Swaps in a nanobody against a Parcubacteria peptidase A2 domain

An arginine on a strand of the target sat beside a patch of mostly hydrophobic side chains, with a short helix nearby. The target was a peptidase A2 domain-containing protein from the Parcubacteria group, and the binder was a nanobody. Every structure and binding outcome here was predicted by computer, and none was measured.

Target sequence: MAWSKYKYTCQADGEGGFACDLPFIVVKLHLGSRTMRVTALIDSGCTTTHIRTDIASALGLDLSAAKEKNSSGITGSAIGKHLKMQIEIEGHGGPFESPAVFIPSLPVPMLLGQNNFFDKFNVKFEKQKASFFIERIAD

Starting binder: EVQLVESGGGLVQAGGSLGLSCSASGLVLSAYDVGWYRQAPGKQREFVARINVLGITNYADTVKGRFTISRDNAKNTVYLQMNSLKPEDTAVYYCSSRLLNEDPYWGQGTLVTVSS

Predicted structure:
């Protein structure tokens, strides 16, 4: 797959200007025939992809069978429900399976982590040009 | 199909308060940047308030301190609380949701009339 160019998302900063600070992309989540598009932050600092639990509820995902695990990371310990999800970066070879942890208090809808995202995609950040690039690694 | 539905509009006296709701089907509002816009007769649509995916809020200068945008993720609903209403706040109020840089979805609007 070729490199796709993305822009850092510009948000109103509350001061009358704009800040283009975070590498957000659109992710499509699949549950059977249901799909839902969400904003996800590319986060090389987390190992497992994180999804906020309100997203799971909206998609109709049943978390009752998910294993609850203590997750330790750079930012401390958390308890989250772990399941595998089918996720898709549109234009990059269709859905792929990823482990995910579901966190109620996540400050963004979704984080894309080391496992199964950075394993499958090269990411190049050109922050000075307010751009980043994604390329799916050939199997 | 994505649908945004505004509700809560009506007639209110100047100095009064009114709460608007924006409910969605086909998308999760907390994963979108959500805003309120308004259009008075003969004027262009103008920005009122916005809440982004991080929960950061922004307001037009004309409504700061009087209007509050908030989000209830469990109900998939965004609210606009309007206090100290003035006749110049009379407009059709529209809910808008945007996924990053994509074209926004719009609701049909709800009329707010503020009488003196």
């Amino acid at each position: 797959m070729a490199w796709s160019k993305y822009k850092y998302t510009c948000q109103a900063d509350g001061e009358g200007g704009f800040a283009c600070d975070l590498p957000f992309i659109v992710v499509k989540l699949h549950l059977g025939s249901r799909t839902m598009r969400v904003t996800a932050l590319i986060d090389s600092g987390c190992t497992t992809t994180h999804i906020r639990t309100d997203i799971a509820s909206a998609l109709g995902l049943d978390l009752s069978a998910a294993k609850e695990k203590n997750s330790s990371g750079i930012t401390g310990s958390a308890i989250g429900k772990h399941l595998k999800m089918q996720i898709e970066i549109e234009g990059h070879g269709g859905p792929f399976e990823s482990p995910a942890v579901f966190i109620p208090s996540l400050p963004v809808p979704m984080l894309l982590g080391q496992n199964n995202f950075f394993d499958k995609f090269n990411v190049k950040f050109e922050k000075q040009k307010a751009s980043f690039f994604i390329e799916r690694i050939a199997d | 199909e994505v649908q945004l539905v505004e509700s809560g509009g009506g007639l209110v006296q100047a100095g009064g308060s009114l709460g608007l709701s924006c409910s969605a089907s086909g998308l999760v509002l907390s994963a979108y940047d959500v805003g309120w816009y308004r259009q008075a007769p003969g004027k262009q649509r103008e920005f009122v308030a916005r809440i982004n995916v991080l929960g950061i809020t922004n307001y037009a200068d004309t409504v700061k301190g009087r209007f509050t945008i908030s989000r209830d993720n469990a109900k998939n609903t965004v609210y606009l609380q309007m206090n100290s209403l003035k006749p110049e706040d009379t407009a059709v109020y529209y809910c808008s949701s945007r996924l990053l840089n994509e074209d926004p979805y719009w609701g049909q609007g709800t009329l707010v009339t503020v009488s003196s």

Residues were numbered sequentially along each chain, not by an antibody scheme. Each trial was made on the running best, initially the starting binder.

The first trial combined V53F in CDR2 with L99N in CDR3. Binder Val53 had packed against target Phe24, Thr39 and Pro109, and binder Leu99 against target Val26, Arg37 and Val38. Of the running best and the variant, neither was predicted to bind better. The pose shifted: CDR1 formed backbone hydrogen bonds with target Arg37, while binder Leu100 left target Phe24 and Ile25. Gains and losses apparently cancelled, and the swaps were dropped.

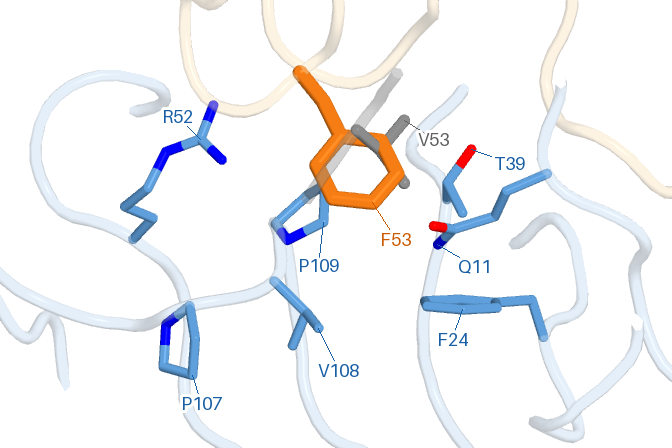
V53F near target Phe24, Thr39 and Pro109, with the old side chain gray, the new one orange and target residues blue. Each close-up shows one of several predicted models, with close polar atoms joined by dashes; a bond that most other predictions lack is treated as absent in the text.

A31F changed a CDR1 alanine that lay against target Val38 and Pro109, its backbone hydrogen-bonded to Thr39. Were the binder to take it on, the predicted result would be a loss of binding. The ring went to the target's Met36 and helix residues Asp54, Ile55 and Ala58, and binder Val28 lost its packing there. The alanine's niche was probably too small for phenylalanine.

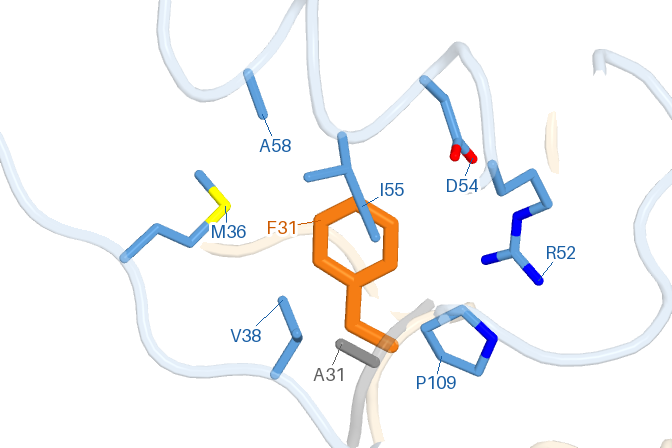
A31F with target Met36, Val38, Ile55 and Pro109.

L100I altered a CDR3 leucine that touched target Thr9, Phe24, Ile25, Val26 and Thr39. With this swap, the modelled binding was looser. Isoleucine kept only Phe24 and Thr39, perhaps because branching nearer the backbone fitted this surface less well.

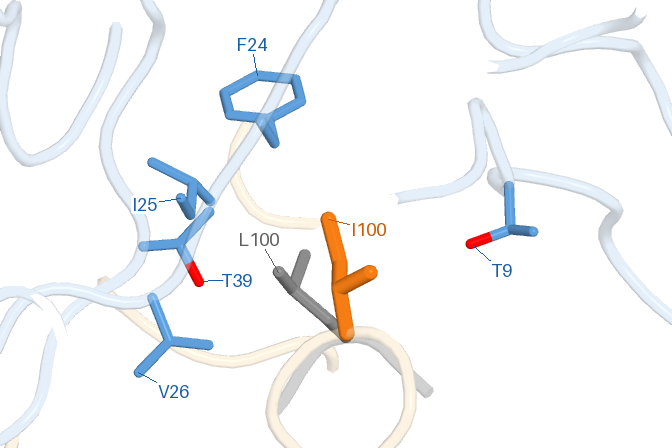
L100I with target Thr9, Phe24, Ile25 and Val26.

Y32R, L99N and L100Y came together, replacing a CDR1 tyrosine that grazed target Arg37 and both CDR3 leucines on the hydrophobic patch. Of the two designs, the running best was by far the better predicted binder. The variant could not be placed reliably. A new arginine near target Arg37 may have been repelled, but no swap could be singled out.

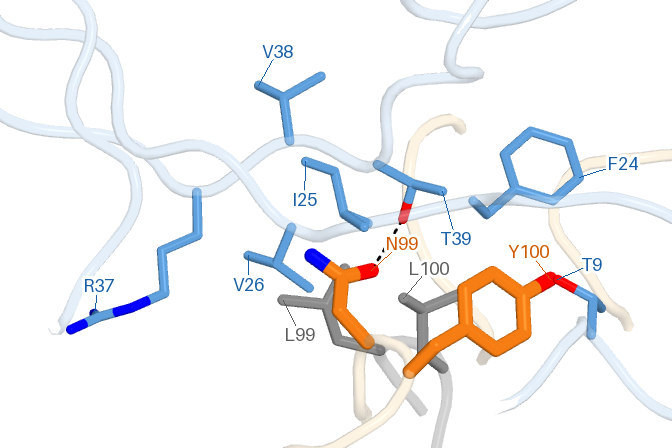
L100Y and L99N with target Phe24, Val26 and Arg37.

L100K put lysine where the binder's leucine had covered target Phe24, Ile25 and Val26. The predicted result was a large loss of binding, with no dependable pose. Placing a charge against these nonpolar residues was probably costly.

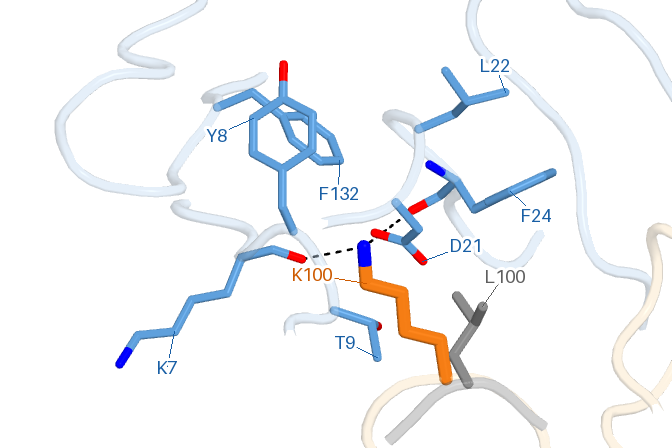
L100K with target Lys7, Thr9, Asp21 and Phe24.

V53F and L99N returned with L100G, changing binder residues that packed around target Phe24, Val26 and Thr39. With all three introduced, predicted binding was tighter, and the variant became the running best. Binder Phe53 lay against target Phe24, Val108 and Pro109, its backbone bonded to Arg52. Binder Asn99 and Gly100 made little contact, while binder Val2, Gly26 and Leu27 engaged target Arg37. Only the glycine distinguished this variant from the first trial's, so it helped in this background, perhaps by letting CDR3 make room for the new arrangement.

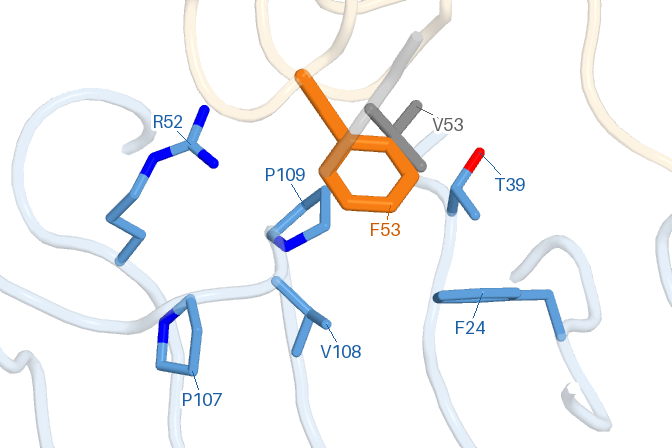
V53F with target Phe24, Arg52, Val108 and Pro109.

S30R in CDR1 was paired with R50S in CDR2. Binder Ser30 had hydrogen-bonded to target Asp54 and, through its backbone, to Arg52; binder Arg50 had no stable target contact. The running best was the much stronger predicted binder, and the variant found no reliable pose. Arginine may have crowded or repelled target Arg52, though losing binder Arg50 could also have mattered.

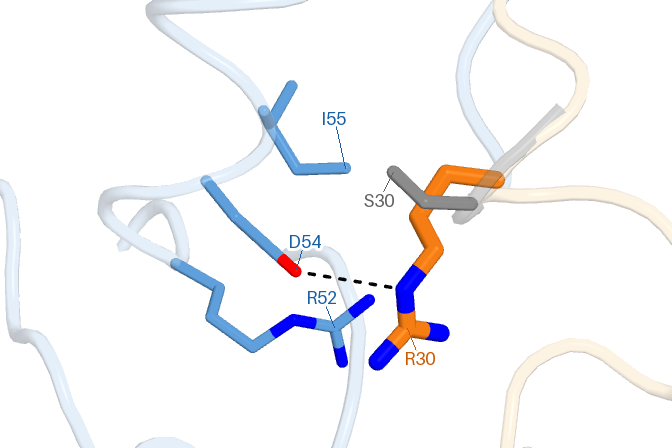
S30R with target Arg52, Asp54 and Ile55.

The next trial combined V28I, N99D and N101Y. In the binder, Val28 nestled among target Met36, Val38, Ile55 and Ala58, and Asn99 brushed target Val26 and Thr39. Binder Asn101 touched target Tyr6 and bonded to the backbone of Lys7 and Phe24. Taking these on brought a large predicted loss of binding and no trustworthy pose. Crowding, a poorly placed charge or lost hydrogen bonds could each have contributed.

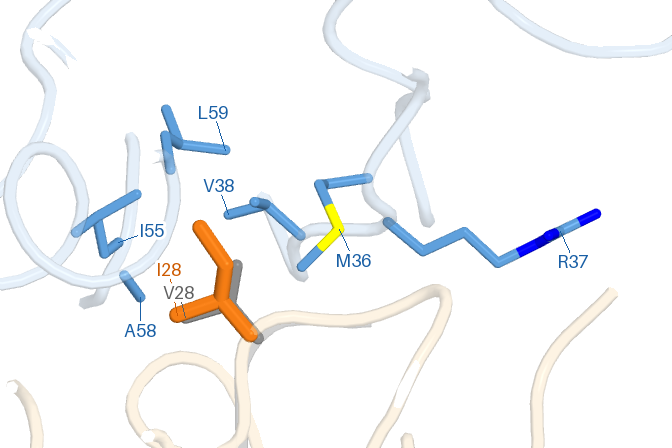
V28I, laid onto the earlier design's pose, with target Met36, Val38, Ile55 and Ala58.

G100A, N101T and Y105T all fell in CDR3. The glycine had skimmed target Lys7 and Thr9, the asparagine had bonded to target backbone, and the tyrosine had grazed target Arg37. With these swaps, modelled binding was much looser. Binder Ala100 reached target Thr9 and Phe24, but binder Thr101 lacked the asparagine's hydrogen bonds, and binder Glu102 lost its salt bridge to target Arg37. The loop seemed to have lost polar anchors, though the cause was not isolated.

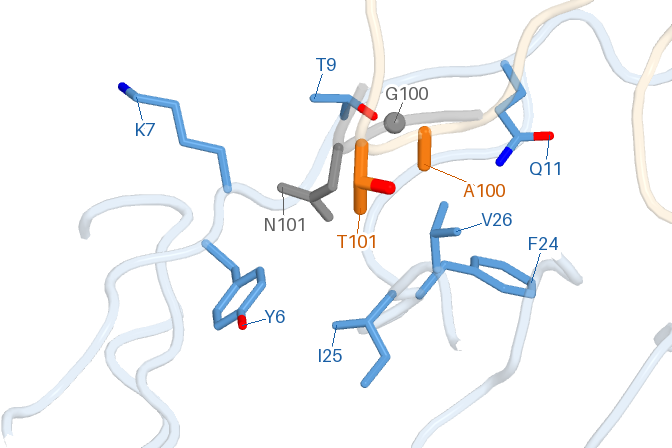
N101T and G100A with target Lys7, Thr9 and Phe24.

Y32F in CDR1 came with L54Y in CDR2. Binder Tyr32 had rested on target Arg37, and binder Leu54 on target Pro107. Of the two designs, the variant was the better predicted binder and became the running best. Binder Phe32 spread over target Val26, Arg37 and Val38, and binder Tyr54 covered target Pro107 and Val108. Shedding the hydroxyl plausibly suited the valines, but either swap could have supplied the gain.

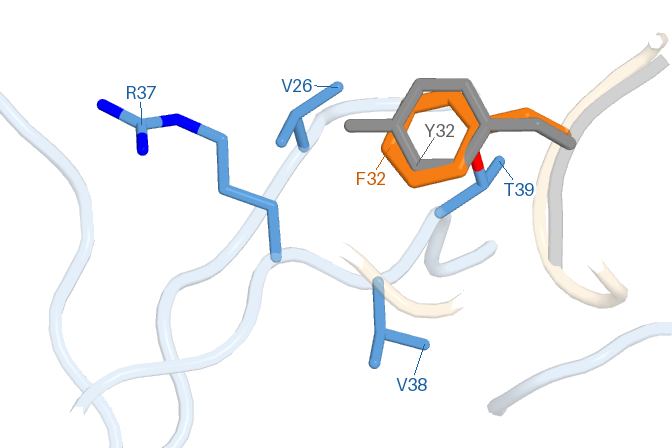
Y32F with target Val26, Arg37 and Val38.

L27A and F32L shrank CDR1 side chains that both leaned on target Arg37, the phenylalanine also covering Val26 and Val38. The expected result was a loss of binding. Both replacements made only glancing contact, and binder Phe53 lost its backbone bond to target Arg52. New contacts with target Gln11 and Ala12 apparently could not make up for the thinner packing.

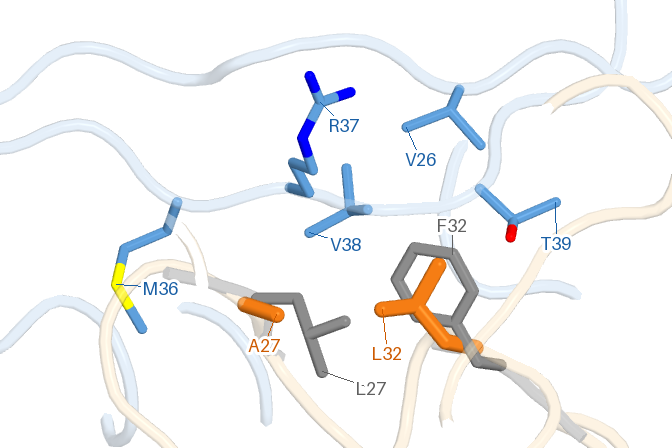
F32L and L27A with target Val26, Arg37 and Val38.

N101D gave a negative charge to the CDR3 residue that had touched target Tyr6 and bonded to the backbone of Lys7 and Phe24. Once it was introduced, predicted binding tightened, making this the running best. The aspartate formed a salt bridge with target Lys7 and hydrogen bonds with the backbone of Cys10, while binder Asn99 bonded to target Gln11. A short acidic side chain likely suited this spot because it could meet both the lysine and the backbone.

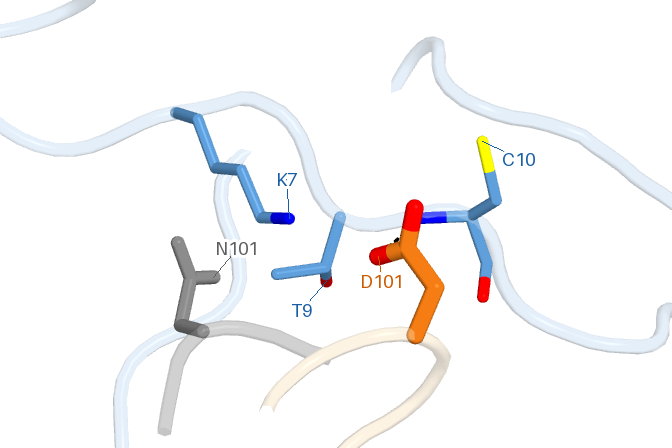
N101D with target Lys7, Thr9 and Cys10, the old binder laid onto the new pose.

D101S replaced that binder aspartate, the partner of target Lys7 and Cys10. Between the running best and the variant, the prediction favored the running best. Serine only brushed target Lys7, Thr9 and Phe24, and binder Asn99 let go of target Gln11. This suggested that being small and polar was not enough here.

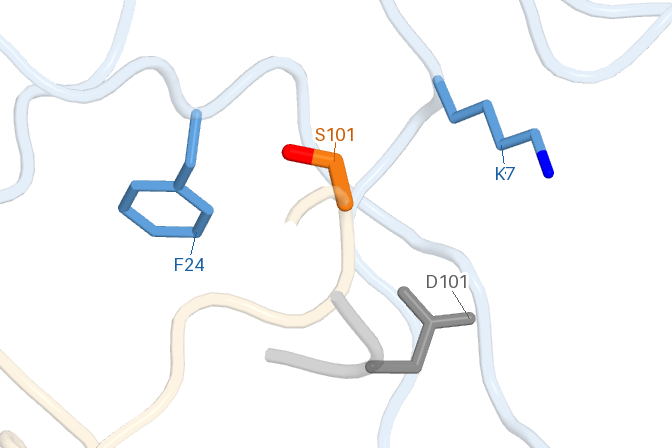
D101S with target Lys7 and Phe24, the old binder laid onto the new pose.

S30A removed the hydroxyl from the CDR1 serine that bonded to target Arg52 and Asp54. The predicted result was essentially no change in binding, and serine was retained. Alanine kept the backbone bond to Arg52, so the lost bond to Asp54 seemed to add little.

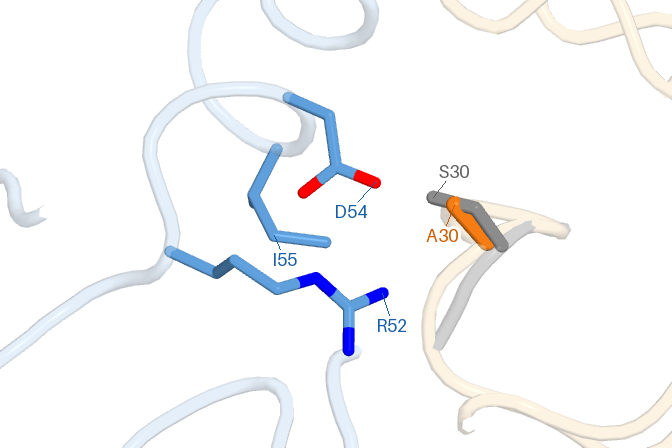
S30A with target Arg52, Asp54 and Ile55.

F53I was combined with D101F. Binder Phe53 had packed against target Gln11, Phe24, Thr39, Val108 and Pro109, and binder Asp101 had held target Lys7 and Cys10. With both introduced, computed binding was far looser. Isoleucine no longer reached Thr39 or Val108, and the new phenylalanine merely rested on Cys10. The missing salt bridge and hydrogen bonds probably mattered, as with serine, but the swaps were not separated.

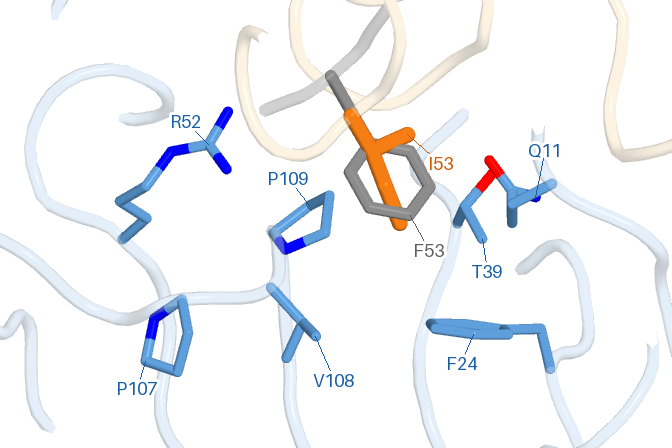
F53I with target Phe24, Thr39, Val108 and Pro109.

V28E, F32I and I56V made up another trial. Binder Val28 had sat between the target's strand and helix, now also touching Leu59; binder Phe32 had covered target Val26, Arg37 and Val38; and binder Ile56, in CDR2, had touched target Gly14. The running best was predicted to be much the better binder, and no credible pose emerged for the variant. Glutamate in a hydrophobic pocket was a likely, though unproven, cause.

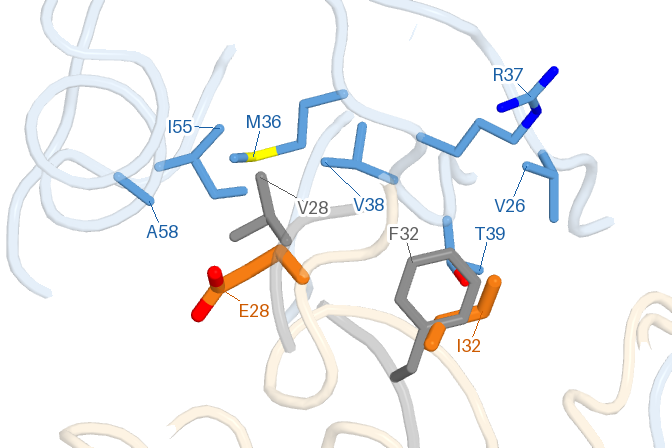
V28E and F32I with target Val26, Met36, Val38 and Ile55.

S30N, G100R and D101S were tried together. Binder Ser30 had bonded to target Arg52 and Asp54, Gly100 had skimmed target Cys10 and Gln11, and Asp101 had paired with target Lys7. Adopting them gave a predicted loss of binding. Binder Arg100 formed a salt bridge with target Asp21 and packed against Phe24, but the links to Lys7, Cys10 and Asp54 disappeared. D101S alone had already fared worse, and the other swaps did not rescue it.

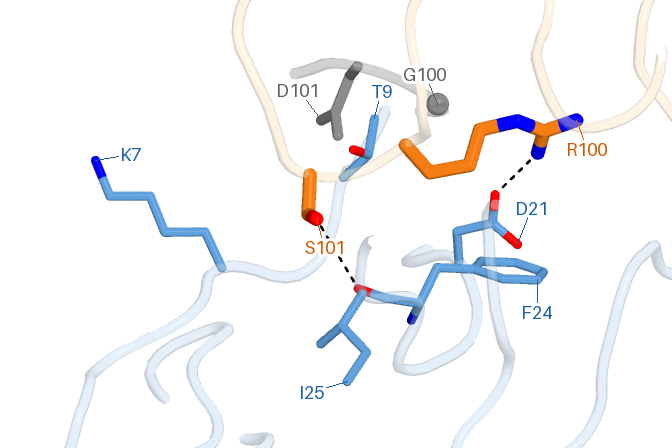
D101S and G100R with target Lys7, Asp21 and Phe24, the old binder laid onto the new pose.

The best design overall carried Y32F, V53F, L54Y, L99N, L100G and N101D. It was predicted to bind far better than the starting binder, with a confidently modelled interface.

Final binder: EVQLVESGGGLVQAGGSLGLSCSASGLVLSAFDVGWYRQAPGKQREFVARINFYGITNYADTVKGRFTISRDNAKNTVYLQMNSLKPEDTAVYYCSSRNGDEDPYWGQGTLVTVSS

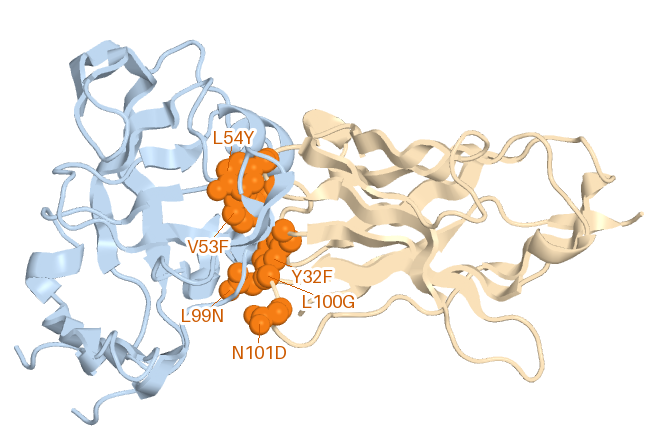
The whole final complex, with the target pale blue, the binder pale orange and side chains that differ from the start as orange spheres.

For this target, the predictions favored a CDR1 whose backbone paired with target Arg37 at binder Gly26 and Val28. The valine sat among target Met36, Val38, Ile55, Ala58 and Leu59, with a small alanine at binder position 31. The favored design had aromatic rings at binder positions 32, 53 and 54, facing target Val26 and Arg37, Phe24 and Pro109, and Pro107 respectively, though none was tested alone. In CDR3, the predictions preferred aspartate at 101 for target Lys7 and Cys10, and glycine at 100 when Phe53 and Asn99 were present. Binder position 30 accepted serine or alanine.

The predictions argued against bulk at binder position 31, isoleucine or lysine in place of the original Leu100, and giving up Asp101. Less certainly, since the swaps came in groups, they discouraged a charge at 28, arginine at 30 or 32, and smaller side chains at 27 and 32.